The target was D-ribose pyranase, an enzyme that interconverts the pyranose and furanose forms of ribose. Its site was a mostly helical patch of surface, with a short loop running through it and a strand alongside.

Target sequence: MKKTPLLNVALSRVIAGMGHGDILVIGDAGLPVPPGVELIDLAITPGLPDFASVLRVVLSELQVERHVLAEEMQKVVPPALVEIERLKGKLGKREWLTHEDFKVLSRSARAVVRTGECQPYSNIALISGVTF

Starting design, a 93-residue minibinder: GEEQREREAEIARKANKLKVRLYQFEDIIEDKDFDAKAGYKAIKEIKETIAELEKRFAQNPGSAVVRKARRTVAEGKIAFAELQTMFGARKAQ

Structure prediction before any mutation:
Amino acid sequence: MKKTPLLNVALSRVIAGMGHGDILVIGDAGLPVPPGVELIDLAITPGLPDFASVLRVVLSELQVERHVLAEEMQKVVPPALVEIERLKGKLGKREWLTHEDFKVLSRSARAVVRTGECQPYSNIALISGVTF
Amino acid sequence: GEEQREREAEIARKANKLKVRLYQFEDIIEDKDFDAKAGYKAIKEIKETIAELEKRFAQNPGSAVVRKARRTVAEGKIAFAELQTMFGARKAQ
């Protein structure tokens, strides 16, 4: 059995295959997934799993050099933003995009991880760094 | 009704904002490139957020949302006092 918190097979495979500069998106239940981008659908029901829990597990395995948030998140201030601020030391530099430009960025993602999170704008793009 | 739900949603949002501001203040204190001016701004914003929440509590007593937000403010004041002590120590080094 794996010794790390990350047990999901698809997510483990994607993270293991990510190189420097590759993008992983973690999104709320409503974030559209662009054609051609792999969907890792973790959503079971509204609120399960929540965004914060998925982010914590992903950051246990993925080295992140920078992250992108939608500007609209600052006005809504969802629970996701609270957890993102708590984890800022593991997220590298922050960039802000409008939500529309965030969706354009997601077209370049290696994968989109869908959570059960229902609070709007609870999405993050993680850009992979190097461990060396 | 709808007006009460909107007031409660605003209280919940501001409670989240308090938590965000406290984490951001902690980051400023722990940053190797310490910026005292950013620290003073964070202190001002945290004080303002707490004051606004307490004003809204007086206007919306008794709901479960308000009780949860009151706990957030109580815990936030304790964390804020600790962070202010750490900020002062960081300025001294």

On the target, Gln74, Lys75 and Val76 led into the loop at Val77 and Pro78, followed by a helix bearing Pro79, Leu81, Val82, Glu85, Arg86 and Lys88. Arg94 and Trp96 lay on the strand. Every swap fell in the binder's first helix, and each variant was compared with the reference, the best design up to that point. All structures and binding effects here were computed, not measured.

The first round made Q24R, where the binder's glutamine had rested against target Glu85. Modeling suggested that the binder gained affinity, and the variant became the reference. Arg24 kept that contact, added a salt bridge to Glu85 and hydrogen-bonded to target Gln74. The new pairings probably outweighed the cost of bringing a positive charge near target Arg94.

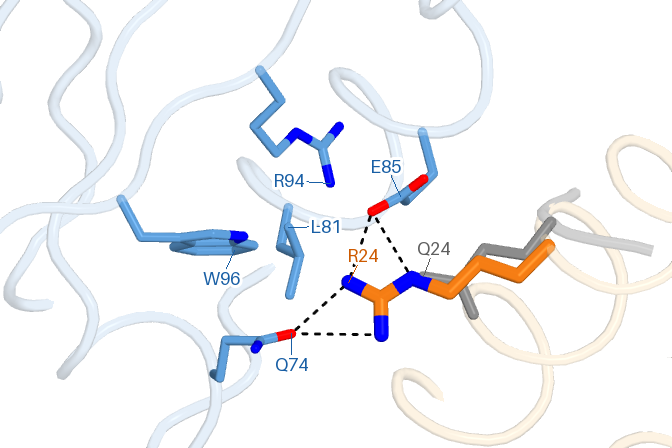
Q24R, with the old side chain in gray, the new one in orange, and target residues including Gln74, Glu85 and Arg94 in blue. Only one of the repeated predictions is pictured each time, with dashes for its possible hydrogen bonds; some don't hold up in repeat predictions, and the text doesn't count them.

Next, R24W exchanged that salt-bridging arginine for a large aromatic ring. Predicted binding went down against the reference, so arginine stayed. Trp24 still lay against target Glu85 and hydrogen-bonded to it, but the salt bridge was gone, and binder Arg13 lost contact with target Val77. A neutral donor was apparently a poor substitute for a charge.

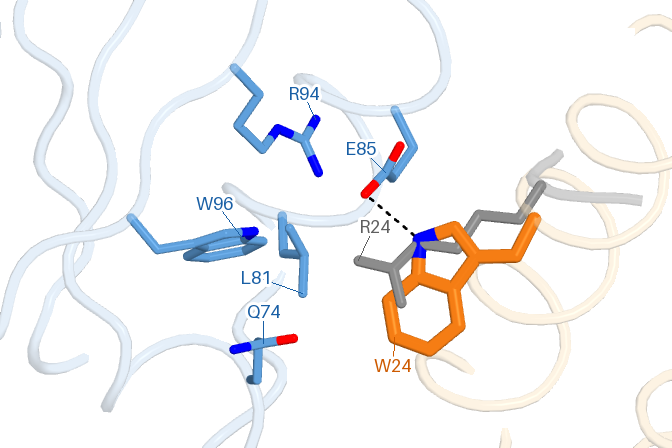
R24W beside target Gln74, Glu85, Arg94 and Trp96.

D27G removed a binder aspartate that had formed a salt bridge with target Lys88 while sitting close to the like charge of Glu85. Predicted binding by this variant surpassed that of the reference, and the swap was kept. Gly27 only grazed Lys88, which now hydrogen-bonded to the backbone of binder Tyr23. That bond and relief from repulsion may together have more than repaid the lost salt bridge.

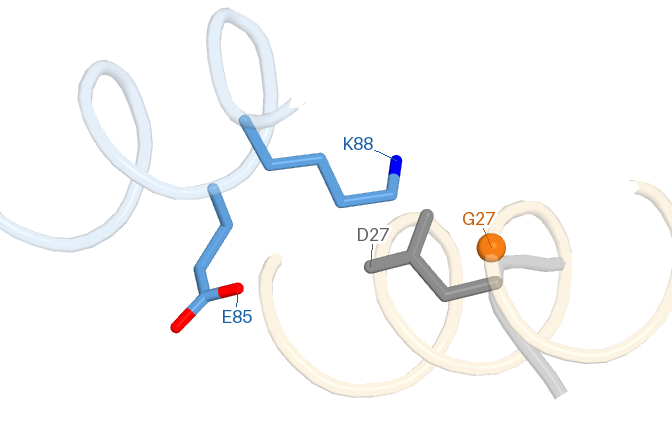
D27G with target Glu85 and Lys88.

Binder Tyr23, besides making that backbone bond, lay across target Val82, Glu85 and Arg86. Edited by Y23Q, the binder was expected to bind far less strongly, and the swap was dropped. The variant could not be placed reliably on the target, so there were no new contacts to read. Glutamine plausibly offered too little nonpolar surface to lie against the target helix.

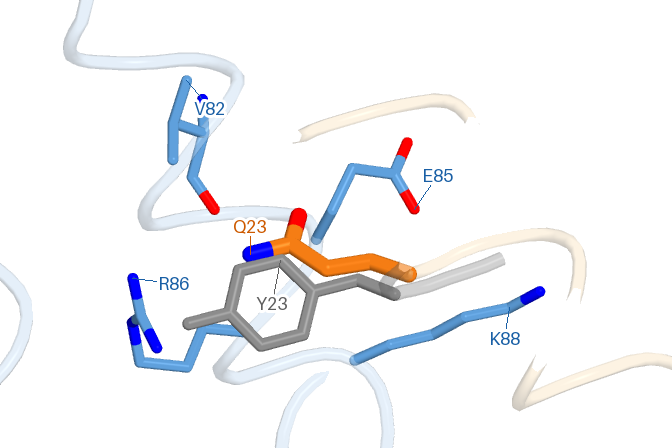
Y23Q with target Val82, Glu85, Arg86 and Lys88.

N16H changed a binder asparagine that hydrogen-bonded to the backbone of target Val77 and leaned on Val82. Modeling suggested a large loss of affinity, and Asn16 stayed. The histidine kept both interactions and even reached target Pro79, so the contacts did not explain the loss. Perhaps a rigid ring fitted awkwardly against the loop.

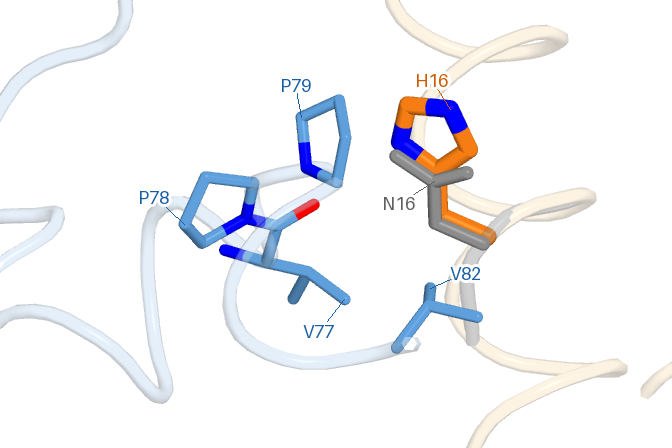
N16H beside target Val77, Pro78, Pro79 and Val82.

Y23W put a larger ring in place of the binder tyrosine spanning target Val82, Glu85 and Arg86. Computed binding was down against the reference, which kept its tyrosine. Trp23 held on to Glu85 and Arg86 but lost both the Val82 contact and the backbone hydrogen bond to target Lys88. The bulkier indole probably could not settle in the same way.

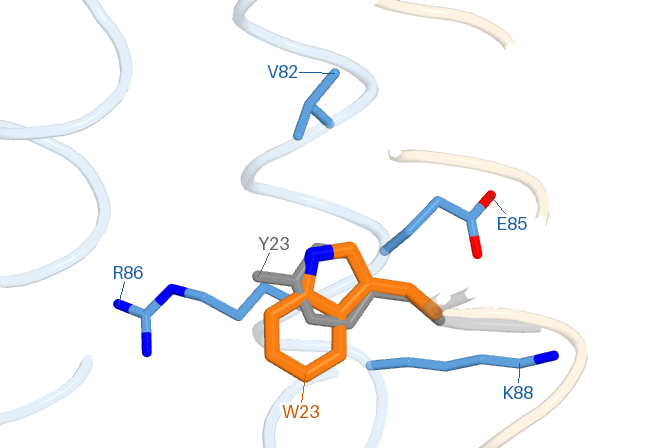
Y23W against target Val82, Glu85, Arg86 and Lys88.

In round seven, K19L replaced a binder lysine that lay against target Val82. The variant's predicted binding exceeded that of the reference, and Leu19 was carried forward. The leucine touched the same valine, so the likely difference was the character of the contact: a branched hydrocarbon suits a valine better than a flexible chain ending in a charge.

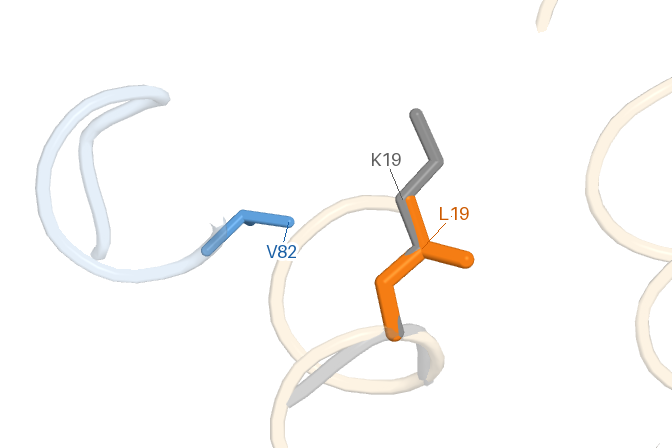
K19L next to target Val82.

Binder Val20 sat in the middle of the interface, among target Leu81, Val82 and Glu85. With V20Y, the binder was predicted to bind much more weakly, and valine stayed. Tyr20 touched Leu81 and Glu85 but traded Val82 for Val77. Elsewhere, binder Arg13 lost Val77 and Arg24 lost its salt bridge to Glu85. Disruption on both sides suggested that the ring was too large for this central spot.

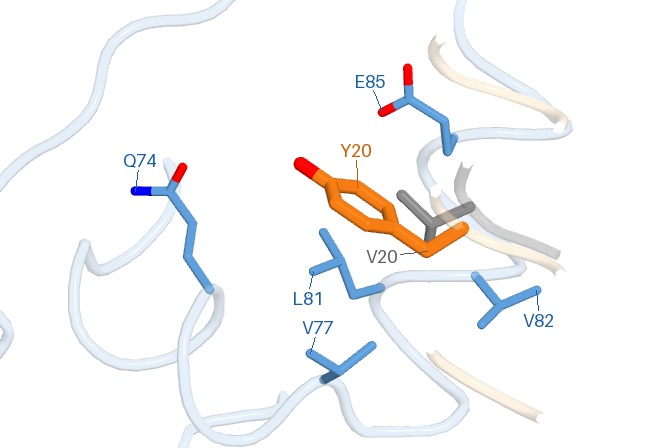
V20Y among target Val77, Leu81, Val82 and Glu85.

R13I+K17L changed two binder residues at once: Arg13, which touched target Val76 and Val77, and Lys17, which touched Val77. In the model the binder lost affinity, and the pair was set aside. Both new side chains contacted Val77, but Ile13 did not reach Val76. That shorter reach may have mattered, though this round could not separate the two swaps.

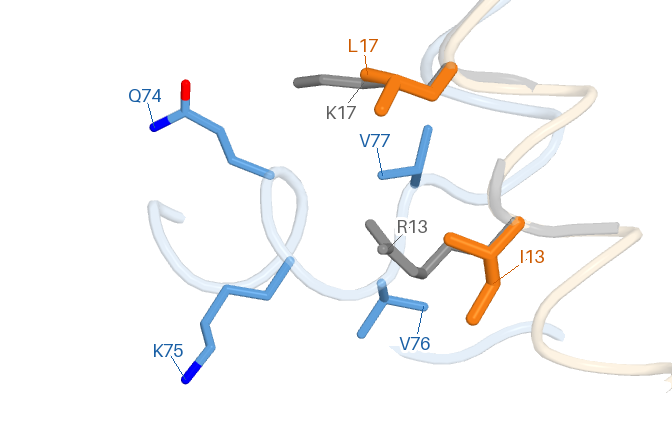
R13I+K17L beside target Gln74, Lys75, Val76 and Val77.

N16G removed the binder side chain that bonded to the backbone of target Val77 and rested on Val82. Predicted binding fell sharply, and the reference stood. Gly16 made only glancing contact with either valine, and binder Tyr23 also came off Val82. The position seemed to need a side chain to hold the loop, and glycine may also have loosened the binder's helix.

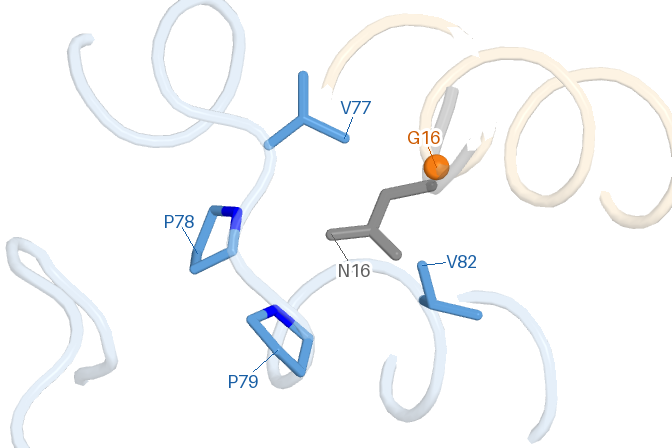
N16G with target Val77, Pro78, Pro79 and Val82.

R13G took away the binder arginine lying over target Val76 and Val77. Modeled binding by this variant trailed that of the reference, so Arg13 remained. Gly13 scarcely reached either valine. The arginine had made no salt bridge to the target, which suggested that its long side chain served at least partly as a packing surface.

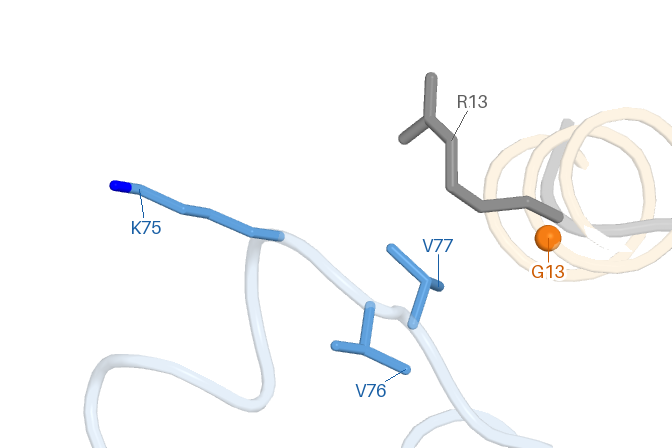
R13G near target Lys75, Val76 and Val77.

By round twelve, binder Arg24 no longer bonded to target Gln74, but it still paired with Glu85 and sat near Arg94. Edited by R24G, the binder was expected to bind less strongly, and the arginine was retained. Gly24 merely brushed target Lys88, and binder Tyr23 lost its contact with target Val82. As with tryptophan here, the missing salt bridge was the likeliest cause.

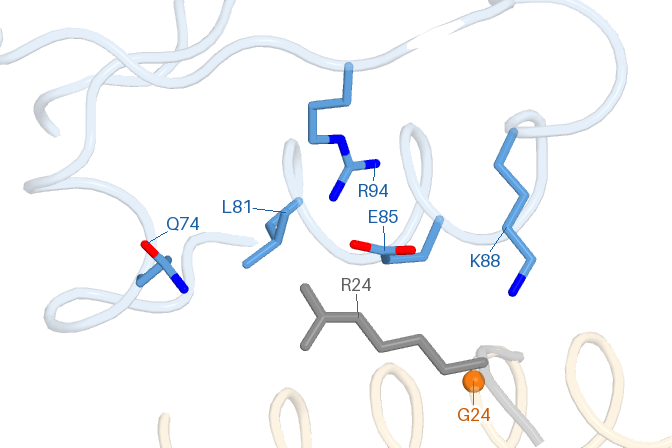
R24G with target Gln74, Glu85, Lys88 and Arg94.

K14L+K17L replaced two binder lysines, of which Lys14 had no steady contact with the target and Lys17 lay against Val77. Modeling suggested a gain in affinity, and both swaps entered the reference. Leu17 sat on Val77, while Leu14 likewise found no lasting partner. A better nonpolar match to the valine or a steadier helix could have helped, but neither swap was tested alone. K17L had now appeared in both a losing and a winning pair, which cast suspicion on R13I for the earlier loss.

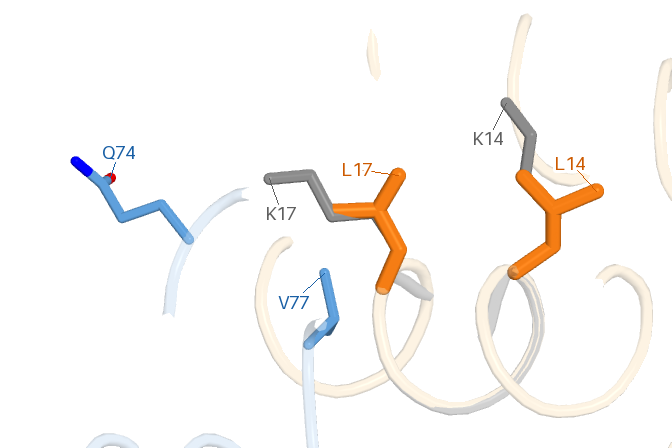
K14L+K17L with target Gln74 and Val77.

R13F put an aromatic ring where the binder's arginine covered target Val76 and Val77. Predicted binding was far down against the reference, and the swap was discarded. Phe13 touched both valines, so the contacts left the drop unexplained. Taken with the glycine and isoleucine variants, it hinted that arginine's length, flexibility or charge supplied something that nonpolar contact alone did not.

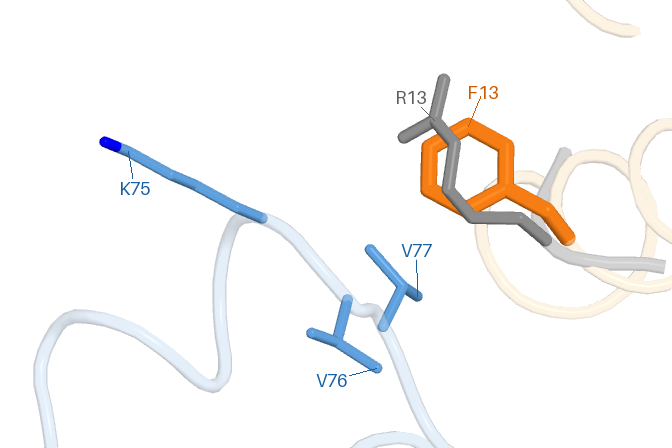
R13F beside target Lys75, Val76 and Val77.

Y23L replaced the binder tyrosine, which at this stage rested on target Glu85 and Arg86 and bonded through its backbone to Lys88. The variant's predicted binding resembled that of the reference, which kept Tyr23. Leucine reproduced all of those interactions. Neither the ring nor its hydroxyl seemed essential, and the glutamine and tryptophan results fitted a need for nonpolar surface of moderate size.

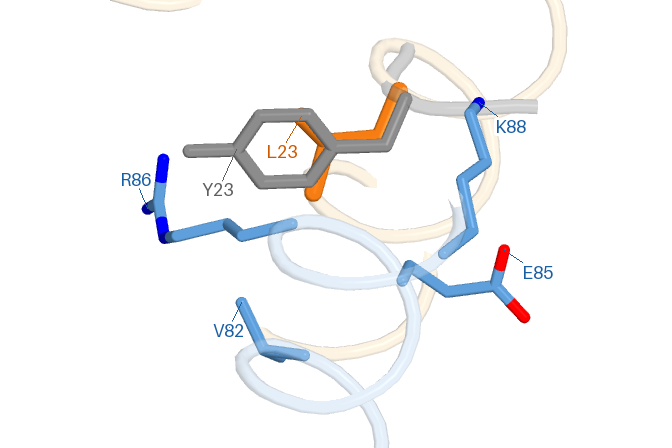
Y23L against target Val82, Glu85, Arg86 and Lys88.

Binder Glu26 formed a salt bridge with target Lys88, and E26D shortened it by one methylene group. So edited, the binder was expected to bind about as strongly, and the reference was unchanged. Asp26 made no steady contact with the target. The bridge therefore seemed to contribute little, as is common for charge pairs exposed to water.

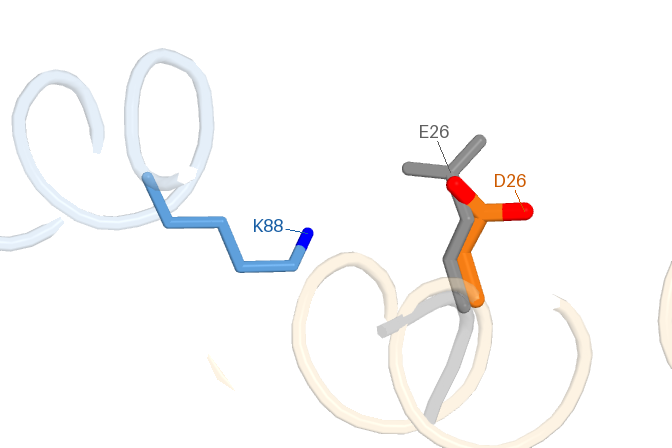
E26D with target Lys88.

N16R placed a long, charged side chain where the binder's asparagine met target Val82 and the backbone of Val77. Modeling suggested that the binder retained about the same affinity, and Asn16 stayed. Arg16 preserved both interactions and also lay against target Val77 and Pro79, while binder Arg13 gained a hydrogen bond to the backbone of target Lys75. The extra contacts brought no clear advantage. Flexibility may have let arginine make the backbone bond comfortably where histidine's ring could not.

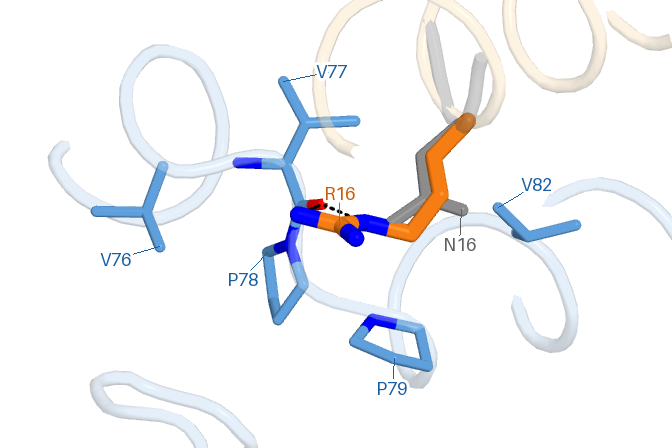
N16R beside target Val76, Val77, Pro79 and Val82.

The best design overall carried K14L+K17L+K19L+Q24R+D27G. Its predicted binding ranked far above that of the starting design, and its interface was modeled with confidence.

Final sequence: GEEQREREAEIARLANLLLVRLYRFEGIIEDKDFDAKAGYKAIKEIKETIAELEKRFAQNPGSAVVRKARRTVAEGKIAFAELQTMFGARKAQ

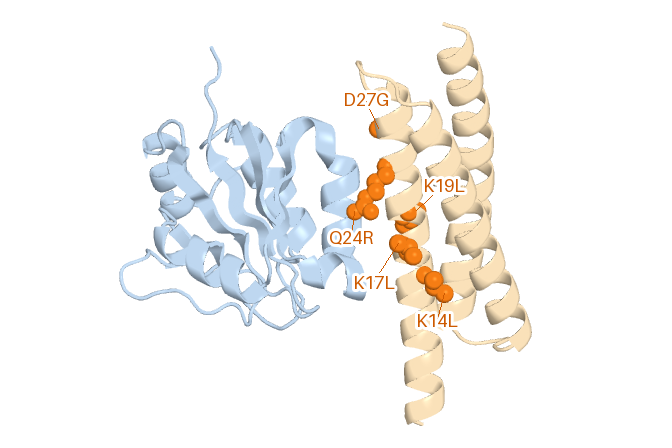
The whole final complex, with the target in pale blue, the binder in pale orange and the side chains that differ from the start as orange spheres.

Overall, the predictions favored a binder helix that laid compact nonpolar side chains along the target's hydrophobic patch: Leu17 on Val77, Leu19 on Val82, and a small Val20 among Leu81, Val82 and Glu85. At the loop end, they preferred arginine at binder position 13, across target Val76 and Val77, and asparagine or arginine at 16 to hydrogen-bond to the Val77 backbone. At the other end, they favored tyrosine or leucine at binder position 23 against target Glu85 and Arg86, a positive charge at 24 to pair with Glu85, and glycine over aspartate at 27. The salt bridge from binder position 26 to target Lys88 appeared dispensable.

The things to avoid on the binder, by the same predictions, were a negative charge close to target Glu85, a bulky ring at 13, 20 or 24, histidine at 16, glutamine or tryptophan at 23, and glycine in place of the working side chains at 13, 16 and 24.